The target was the PDZ domain of mouse Regulator of G-protein signaling 3.

Target sequence: QITIRRGKDGFGFTICCDSPVRVQAVDSGGPAERAGLQQLDTVLQLNERPVEHWKCVELAHEIRSCPSEIILLVWRVV

Starting antibody Fv, with heavy (H:) and light (L:) chains each numbered sequentially: VH: QVQLVQSGAEVKKPGSSVKVSCKASGGTSKVYQISWVRQAPGQGLEYLGYIFINFGIANYNEKFKGRVTITADKSTSTAYMELSSLRSEDTAVYYCARQDSENSGPKKPKFVWGQGTMVTVSS VL: DVVMTQSPLSLPVTLGQPASISCRSSQSLLLNNGNNFLNWFQQRPGQSPRRLIYKVSNRDSGVPDRFSGSGSGTDFTLKISRVEAEDVGVYYCMQAFQSPPTFGQGTKLEIK

Predicted complex (target, then binder):
Amino acid sequence: QITIRRGKDGFGFTICCDSPVRVQAVDSGGPAERAGLQQLDTVLQLNERPVEHWKCVELAHEIRSCPSEIILLVWRVV
Amino acid sequence: QVQLVQSGAEVKKPGSSVKVSCKASGGTSKVYQISWVRQAPGQGLEYLGYIFINFGIANYNEKFKGRVTITADKSTSTAYMELSSLRSEDTAVYYCARQDSENSGPKKPKFVWGQGTMVTVSS
Amino acid sequence: DVVMTQSPLSLPVTLGQPASISCRSSQSLLLNNGNNFLNWFQQRPGQSPRRLIYKVSNRDSGVPDRFSGSGSGTDFTLKISRVEAEDVGVYYCMQAFQSPPTFGQGTKLEIK
């Protein structure tokens, strides 16, 4: 579980439109990196809501809509 | 100790379906992936897809699109793989494998395989 | 799909001698953080596979130190410094970089 606080330019990561959605990139020095998010993390929940059937665009929109922080549950490949 | 126990061997006719179960036990993490991999006799390993049991999120190898369905029952920690429209080429040992998230604890994440389920497709 | 190509496919080895297995991927497995998501598995006769090496060079629990892995990007190698009788089996590389994960064809290690 990773809690990311919104910075000036958002949360500092991008997502890939895979099914399930995976983290595509993490901005160096940004909020997501400081919170421990990594490239290729699989997103399982946003703010305790399962994202099973969400489209990439819907997930991205919901993330952008959060005013101060998001909580991600991720699965990280070894 | 994480264990994966699979359902027993199956003999099926072409055109039918098979559903193999994989019960996970012994782990403490709720964040883990169950993968399905098959191995035809004398052949290598082929990935079918995966599921996150506690989240219902599944992914499939496109090669099997339309024929494979992977589901789960959270209450029994059991994953299921169903392969439809069976052909003789689907004769194989079907394995499940569990992979915990890298960051799920202080120890190295385990990668554990089930015992395998032989599925024979013959007329 | 990422194609994983192993060589050799058959590897007869004299006991106590070294063995080397090559694995090449059709595209880079390298992440921005320097990790490569390349695993090695061993399948002894009649058994389920087991993981030997993860992220190129990290030995899994219980794996003897005679097994080592190296490589980066698209070219990877599994080495056994001194082959023992228990090492007989088939060895597979696997990429975990892109979905779906894919395996090499396997390398059958046999004792001469």

All structures and binding effects were predicted by a model, and none was measured.

## Mutant 1

L:Leu31 to Asn was combined with L:Val56 to Ala. The leucine, in CDR-L1, had rested against target Gln39 and Leu40, while the valine, in CDR-L2, had no lasting contact. For this pair, the model expected binding to rise, and the mutant became the working design.

L:Asn31 only grazed target Gln39, and L:Ala56 stayed off the target. The contacts did not explain the gain, and neither mutation was tested alone.

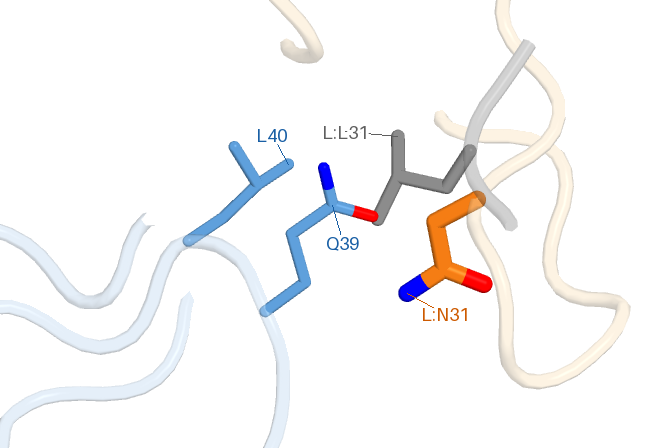
L:Leu31 to Asn beside target Gln39 and Leu40, with the old side chain gray, the new one orange and the target residues blue. Each close-up shows one of several predicted models, with close polar atoms joined by dashes; the text follows the consensus of the predictions, so the two can differ.

## Mutant 2

H:Asp100 to Trp, in CDR-H3, came with L:Lys55 to Thr, in CDR-L2. The aspartate had brushed target Trp75 and Arg76, and the lysine had leaned on target Val78. In this variant, predicted recognition of the target was far poorer, and both mutations were dropped.

The model could not place the Fv reliably. A bulky indole may have distorted CDR-H3, or threonine may have been too short to cover target Val78.

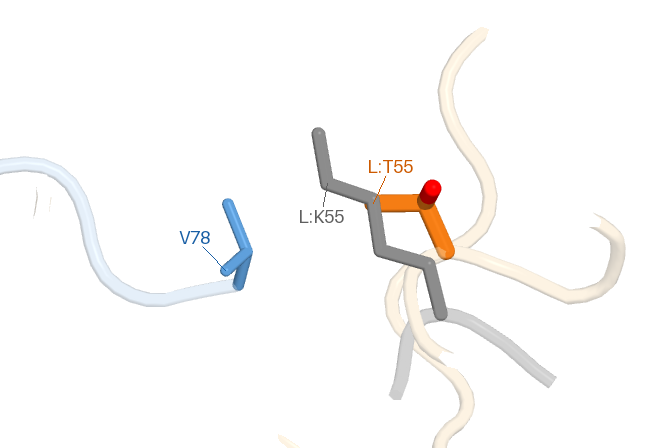
L:Lys55 to Thr beside target Val78.

## Mutant 3

The mutations were H:Gln33 to Val, in CDR-H1, and H:Ser101 to Leu, in CDR-H3. Both original residues had lain against target Trp75, and the serine had also hydrogen-bonded to the backbone of target Arg76. The pair seemed to leave modelled affinity far lower, so the working design stood.

No dependable binding mode emerged. Leucine has no hydroxyl to repeat the serine's bond, and branched valine may have fitted poorly against the tryptophan, but the two effects could not be separated.

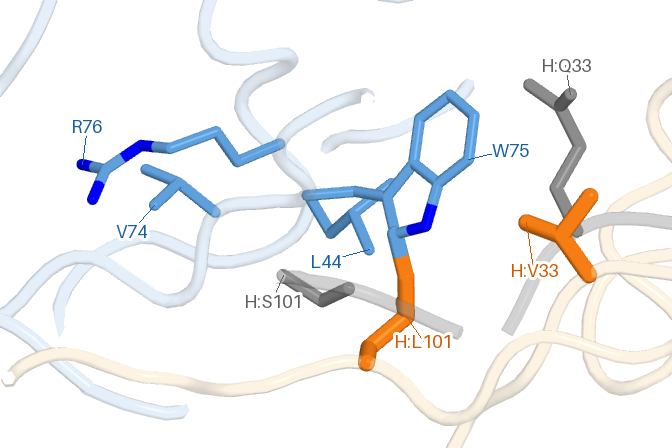
H:Ser101 to Leu and H:Gln33 to Val, with target Leu44, Val74, Trp75 and Arg76.

## Mutant 4

L:Phe37 to Val shrank a CDR-L1 side chain that had touched target Leu40, Val77 and Val78. Following this mutation, the Fv was predicted to bind more strongly, and the valine joined the working design.

L:Val37 gave up target Leu40 but kept both target valines, and nearby L:Asn39 gained a hydrogen bond to the backbone of target Val78. The smaller hydrophobic group probably let the end of the target chain settle within reach of that asparagine.

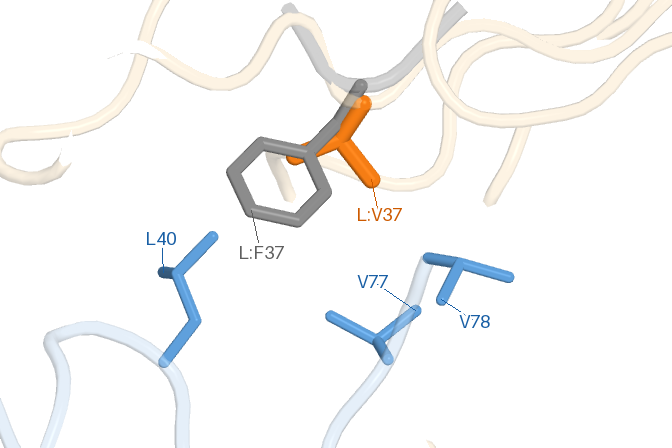
L:Phe37 to Val among target Leu40, Val77 and Val78.

## Mutant 5

H:Phe52 to Val was paired with H:Glu102 to Phe. The CDR-H2 phenylalanine had covered target Thr42, Leu44 and Trp75. The CDR-H3 glutamate had contacted target Arg76 and Val78, sharing a backbone-to-backbone hydrogen bond with the arginine. For these mutations, the model expected binding to fall steeply, and neither was kept.

The complex was too uncertain to show new contacts. Valine plausibly could not span the strand surface that the ring had covered, though losing an acid beside the arginine may also have mattered.

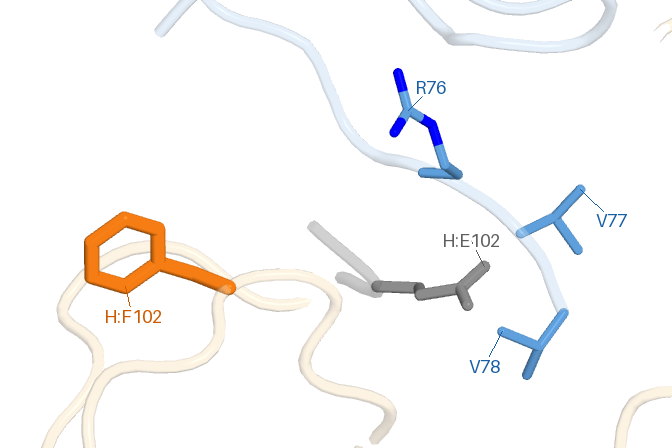
H:Glu102 to Phe, laid onto the working design's pose, with target Arg76, Val77 and Val78.

## Mutant 6

H:Asp100 to Ile changed a CDR-H3 residue that now only skimmed target Trp75. In the isoleucine variant, computed recognition of the target was far poorer, and the aspartate stayed.

As with tryptophan here, the model found no convincing pose. Since the aspartate made so little contact, its small, charged side chain may have served mainly to hold the loop in shape.

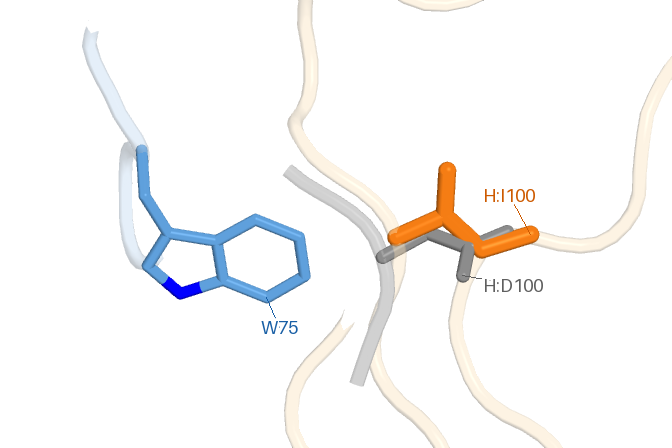
H:Asp100 to Ile near target Trp75.

## Mutant 7

This mutant carried H:Phe55 to Tyr and H:Glu102 to Asp. The CDR-H2 ring had sat on target Leu44, Gln45 and Leu73, and the glutamate alongside target Arg76 and Val78. The changes appeared to leave predicted affinity about where it was, and they were not adopted.

Both replacements kept those contacts, including the backbone bond to target Arg76. Preserving the ring and the acid apparently sufficed, with no evident benefit from the added hydroxyl.

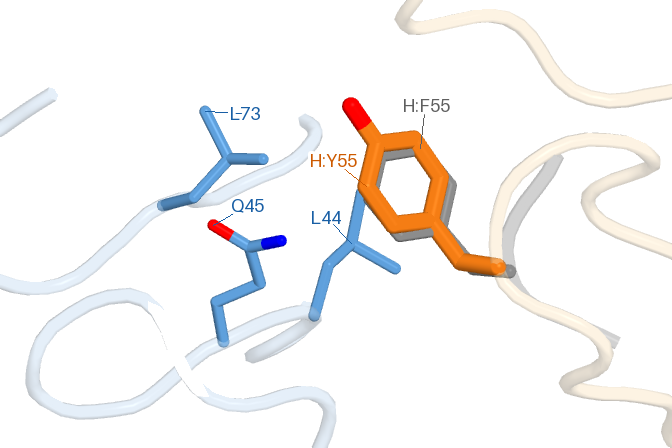
H:Phe55 to Tyr against target Leu44, Gln45 and Leu73.

## Mutant 8

H:Phe52 to Gly removed the ring lying over target Thr42, Leu44 and Trp75, while H:Glu102 to Ser shortened the residue beside target Arg76 and Val78. Following these mutations, the Fv was expected to bind much more weakly, and the mutant was set aside.

The model settled on no trustworthy arrangement. Glycine offers no side chain for packing and may also have loosened CDR-H2. As in mutant 5, however, ring and acid were lost together, so neither loss could be singled out.

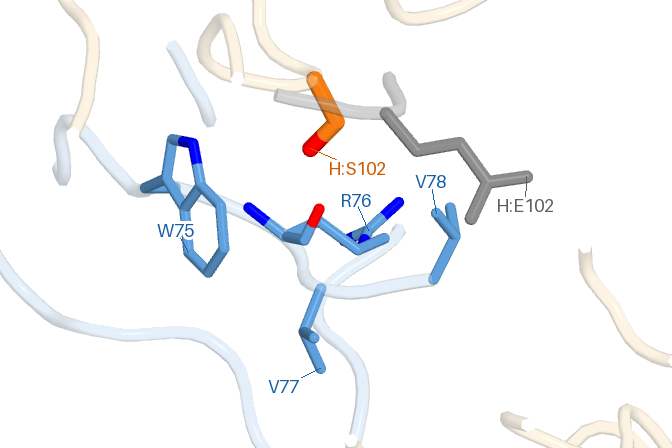
H:Glu102 to Ser, superimposed on the working design's pose, with target Trp75, Arg76, Val77 and Val78.

## Mutant 9

L:Asn35 to His, in CDR-L1, accompanied L:Phe97 to Trp, in CDR-L3. The asparagine had just reached target Gln38, and the phenylalanine had pressed on target Leu40. For this combination, the model expected binding to fall, and the working design was unchanged.

L:His35 made no stable contact, whereas L:Trp97 touched target Gln39 as well as Leu40. The larger ring may have crowded this target loop, or the histidine may have unsettled CDR-L1.

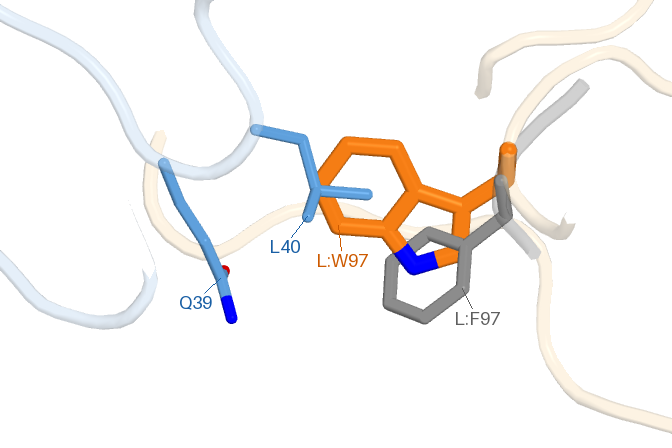
L:Phe97 to Trp beside target Gln39 and Leu40.

## Mutant 10

L:Asn32 to Thr and L:Asn35 to Thr both lay in CDR-L1. L:Asn32 had rested on target Gln39 and bonded to it through its own backbone, while L:Asn35 had grazed target Gln38. In the double threonine variant, predicted recognition was intact but no better, and neither mutation was carried forward.

L:Thr32 kept the hydrogen bond without the packing, and L:Thr35 lost touch with the target. The backbone bond may have counted for more than the contacts that went.

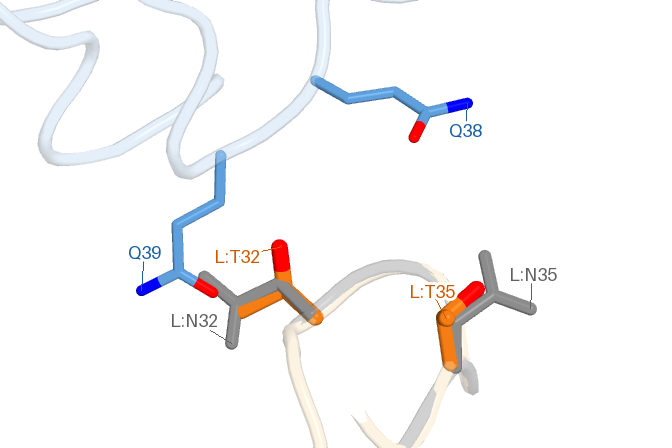
L:Asn32 to Thr and L:Asn35 to Thr, with target Gln38 and Gln39.

## Mutant 11

L:Asn32 to Leu put a hydrophobic side chain in place of the amide next to target Gln39. This seemed to leave computed affinity essentially level, and the working design kept its asparagine.

The leucine preserved the packing and backbone bond at target Gln39 and also reached target Ala25, while L:Asn33 gained a hydrogen bond to the backbone of target Gln39. These additions may have been too peripheral to matter.

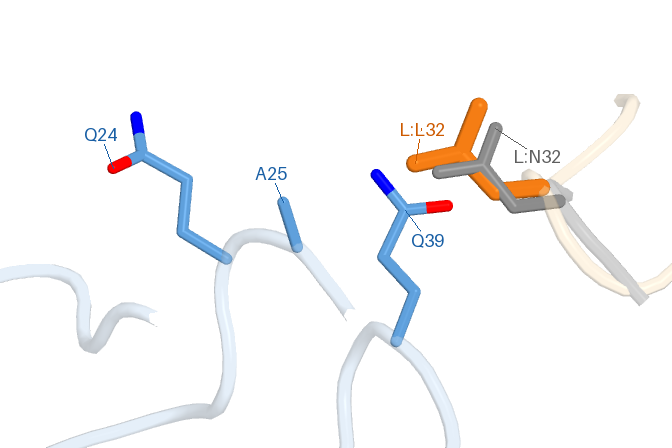
L:Asn32 to Leu near target Gln24, Ala25 and Gln39.

## Mutant 12

H:Glu102 to Asp returned, this time with L:Lys55 to Leu. Both original residues had touched target Val78, and the glutamate had also packed and paired backbones with target Arg76. Following these mutations, the Fv was predicted to bind more weakly, and both were discarded.

L:Leu55 still met target Val78, but H:Asp102 no longer held any steady contact. Because the same aspartate had stayed engaged in mutant 7, the leucine or the combination was the likelier cause, perhaps through a shift of CDR-H3 relative to the end of the target chain.

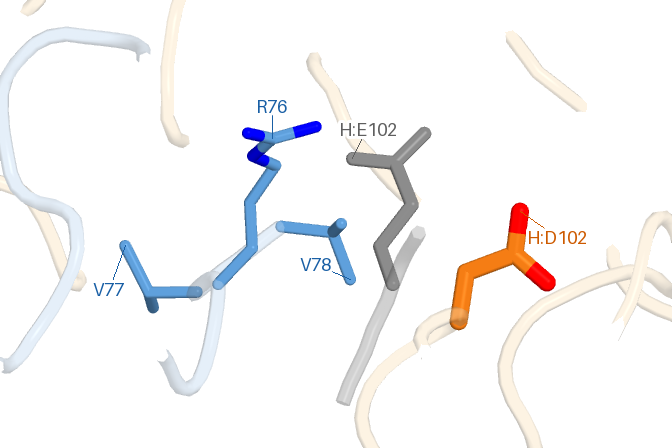
H:Glu102 to Asp with target Arg76, Val77 and Val78.

## Mutant 13

L:Asn33 to Asp placed a negative charge on a CDR-L1 residue that lay against target Gln38. For this mutation, the model expected binding to drop, and the asparagine was retained.

The aspartate kept that contact and added a hydrogen bond to the backbone of target Gln39. With shape nearly unchanged, the cost of drawing a carboxylate out of water may have outweighed the new bond.

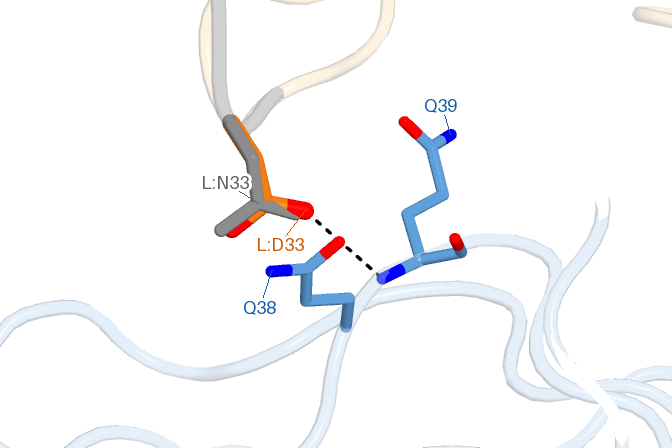
L:Asn33 to Asp beside target Gln38 and Gln39.

## Mutant 14

H:Lys110 to Ser was made together with L:Phe97 to Tyr. The CDR-H3 lysine had no regular target partner, and the phenylalanine had touched target Leu40. In this variant, modelled recognition was about the same, so the working design remained.

H:Ser110 also stayed clear of the target. L:Tyr97 kept target Leu40 and made a hydrogen bond from its backbone to target Arg22. The similar ring probably did much the same job as before.

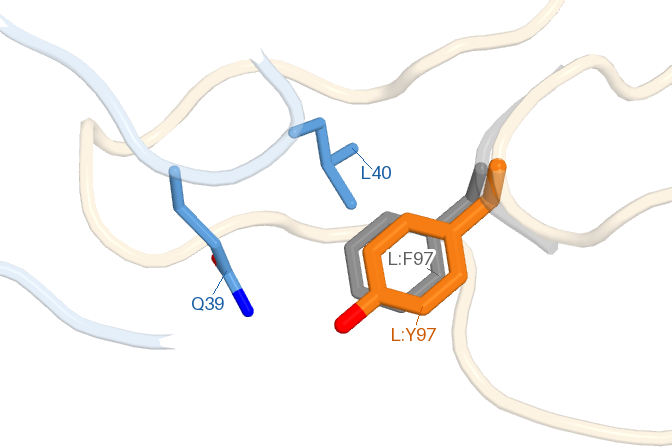
L:Phe97 to Tyr with target Gln39 and Leu40.

## Mutant 15

H:Ser29 to Phe enlarged a CDR-H1 residue that had no consistent contact with the target. It appeared to leave predicted affinity far lower and was rejected.

The phenylalanine did not engage the target either, but in CDR-H2, H:Ile57 lost its packing with target Leu44 and H:Asn59 with target Pro20. Accommodating the ring may have displaced the neighbouring heavy-chain loops, disturbing the interface from a distance.

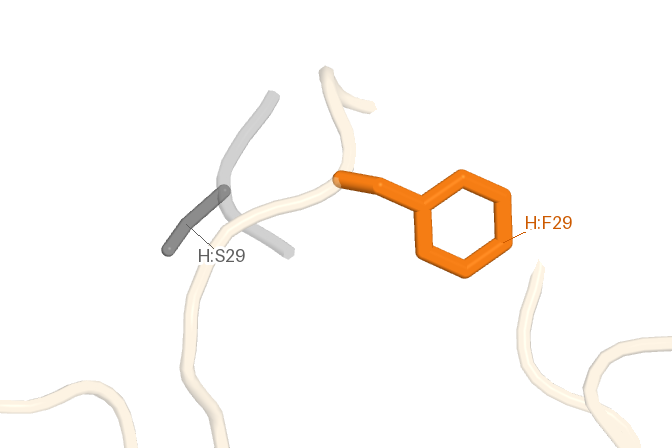
H:Ser29 to Phe, with no target residue near enough to be drawn.

## Mutant 16

H:Glu102 to Asp was next combined with L:Phe97 to Leu. The glutamate had adjoined target Arg76 and Val78, and the phenylalanine target Leu40. Following these mutations, the Fv was expected to bind about as strongly as before, and neither was taken up.

H:Asp102 kept its packing and backbone bond, and L:Leu97 still met target Leu40, although L:Asn32 lost its backbone bond to target Gln39. An aliphatic side chain thus seemed an adequate partner for the target leucine.

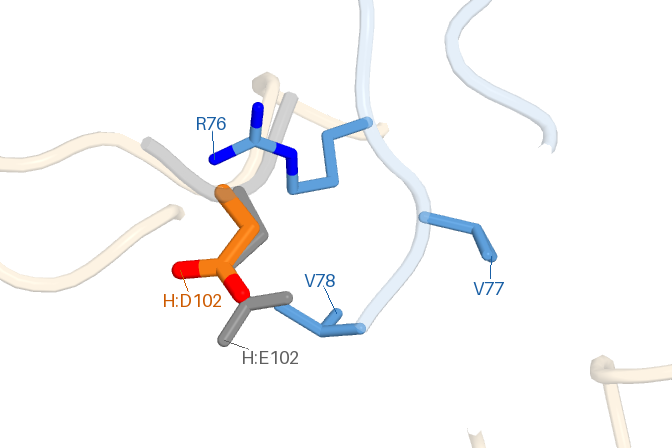
H:Glu102 to Asp alongside target Arg76, Val77 and Val78.

## Mutant 17

L:Asn32 to Thr was paired with L:Pro100 to Ile. The asparagine had contacted target Gln39 through packing and a backbone bond, while the CDR-L3 proline had stood apart from the target. For this pair, the model expected binding to rise, and both mutations entered the working design.

L:Thr32 kept those interactions and added a side-chain hydrogen bond to target Gln39. L:Ile100 made no steady contact, but its neighbour L:Ser99 now lay against target Arg22. Replacing the rigid proline may have let CDR-L3 adjust. The threonine had brought no gain with a different partner in mutant 10, so the benefit may have needed the isoleucine or both changes.

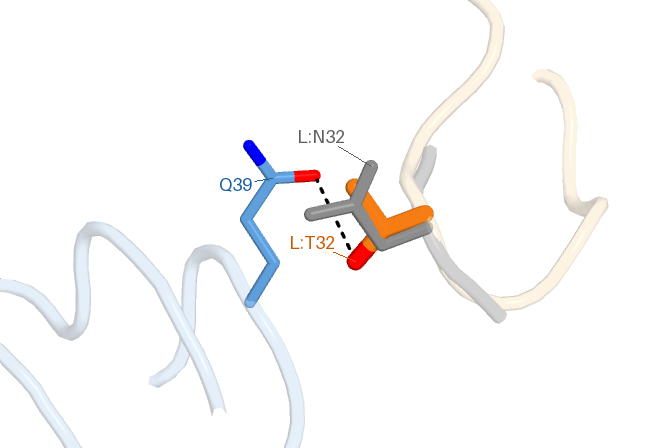
L:Asn32 to Thr beside target Gln39.

## Mutant 18

H:Asn59 to Leu came with H:Asn103 to Thr. The first asparagine, in CDR-H2, had touched target Pro20 and hydrogen-bonded to the backbone of target Ser19. The second, in CDR-H3, had no persistent contact. In this variant, predicted recognition was roughly unchanged, and the mutations were not kept.

H:Leu59 retained target Pro20 but lost the bond, and H:Thr103 remained off the target. L:Ser99 exchanged its packing against target Arg22 for a hydrogen bond. The lost bond was presumably minor or offset elsewhere.

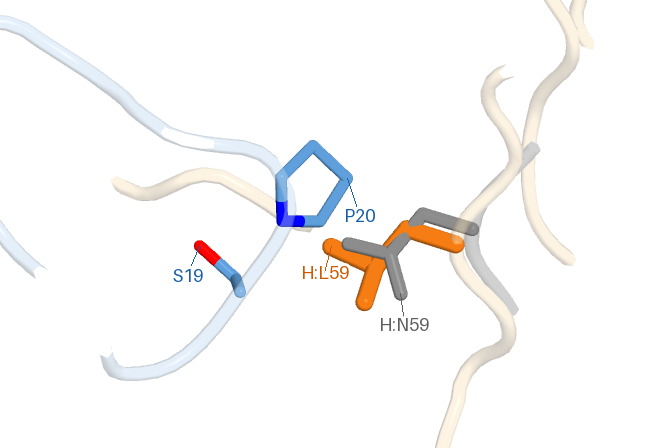
H:Asn59 to Leu near target Ser19 and Pro20.

## Final design

The best design overall was mutant 17. It carried L:Leu31 to Asn, L:Asn32 to Thr, L:Phe37 to Val, L:Val56 to Ala and L:Pro100 to Ile, with the heavy chain unchanged. Its predicted binding was far better than that of the starting Fv, and its interface was modelled with moderate confidence.

Final sequence: VH: QVQLVQSGAEVKKPGSSVKVSCKASGGTSKVYQISWVRQAPGQGLEYLGYIFINFGIANYNEKFKGRVTITADKSTSTAYMELSSLRSEDTAVYYCARQDSENSGPKKPKFVWGQGTMVTVSS VL: DVVMTQSPLSLPVTLGQPASISCRSSQSLLNTNGNNVLNWFQQRPGQSPRRLIYKASNRDSGVPDRFSGSGSGTDFTLKISRVEAEDVGVYYCMQAFQSIPTFGQGTKLEIK

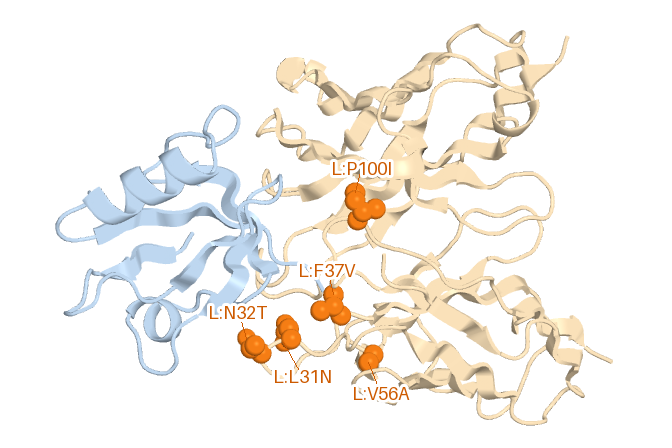
The whole final complex, with the target pale blue, the binder pale orange and the side chains that differ from the start as orange spheres.

## What the predictions favored

The predictions favored a heavy chain that covered the target's strand surface around Leu44, Leu73 and Trp75. Aromatic rings at H:52 and H:55 did this, with Phe or Tyr acceptable at H:55, flanked by hydrophobic H:Val31 and H:Ile57. H:Gln33, H:Gln99 and H:Ser101 surrounded target Trp75, while the serine's hydroxyl and the backbone of an acidic residue at H:102 bonded to the backbone of target Arg76. Glu held that place more consistently than Asp.

In the light chain, they favored a small hydrophobic residue at L:37 against target Val77 and Val78, with L:Asn39, L:Tyr54 and L:Lys55 gathered around the latter. The target loop from Gln38 to Leu40 suited neutral partners: Asn at L:33 and Phe, Tyr or Leu at L:97. Thr at L:32 was preferred together with Ile at L:100, as was Asn at L:31 together with Ala at L:56.

The clearest things to avoid were a bulky ring at H:29, a hydrophobic replacement for H:Asp100 and a negative charge at L:33. Paired mutations also warned against shrinking H:Phe52, replacing L:Lys55, making H:Gln33 and H:Ser101 hydrophobic, or putting Trp at L:97. Extra contacts alone did not reliably improve predicted binding, and some residues with little or no target contact mattered greatly.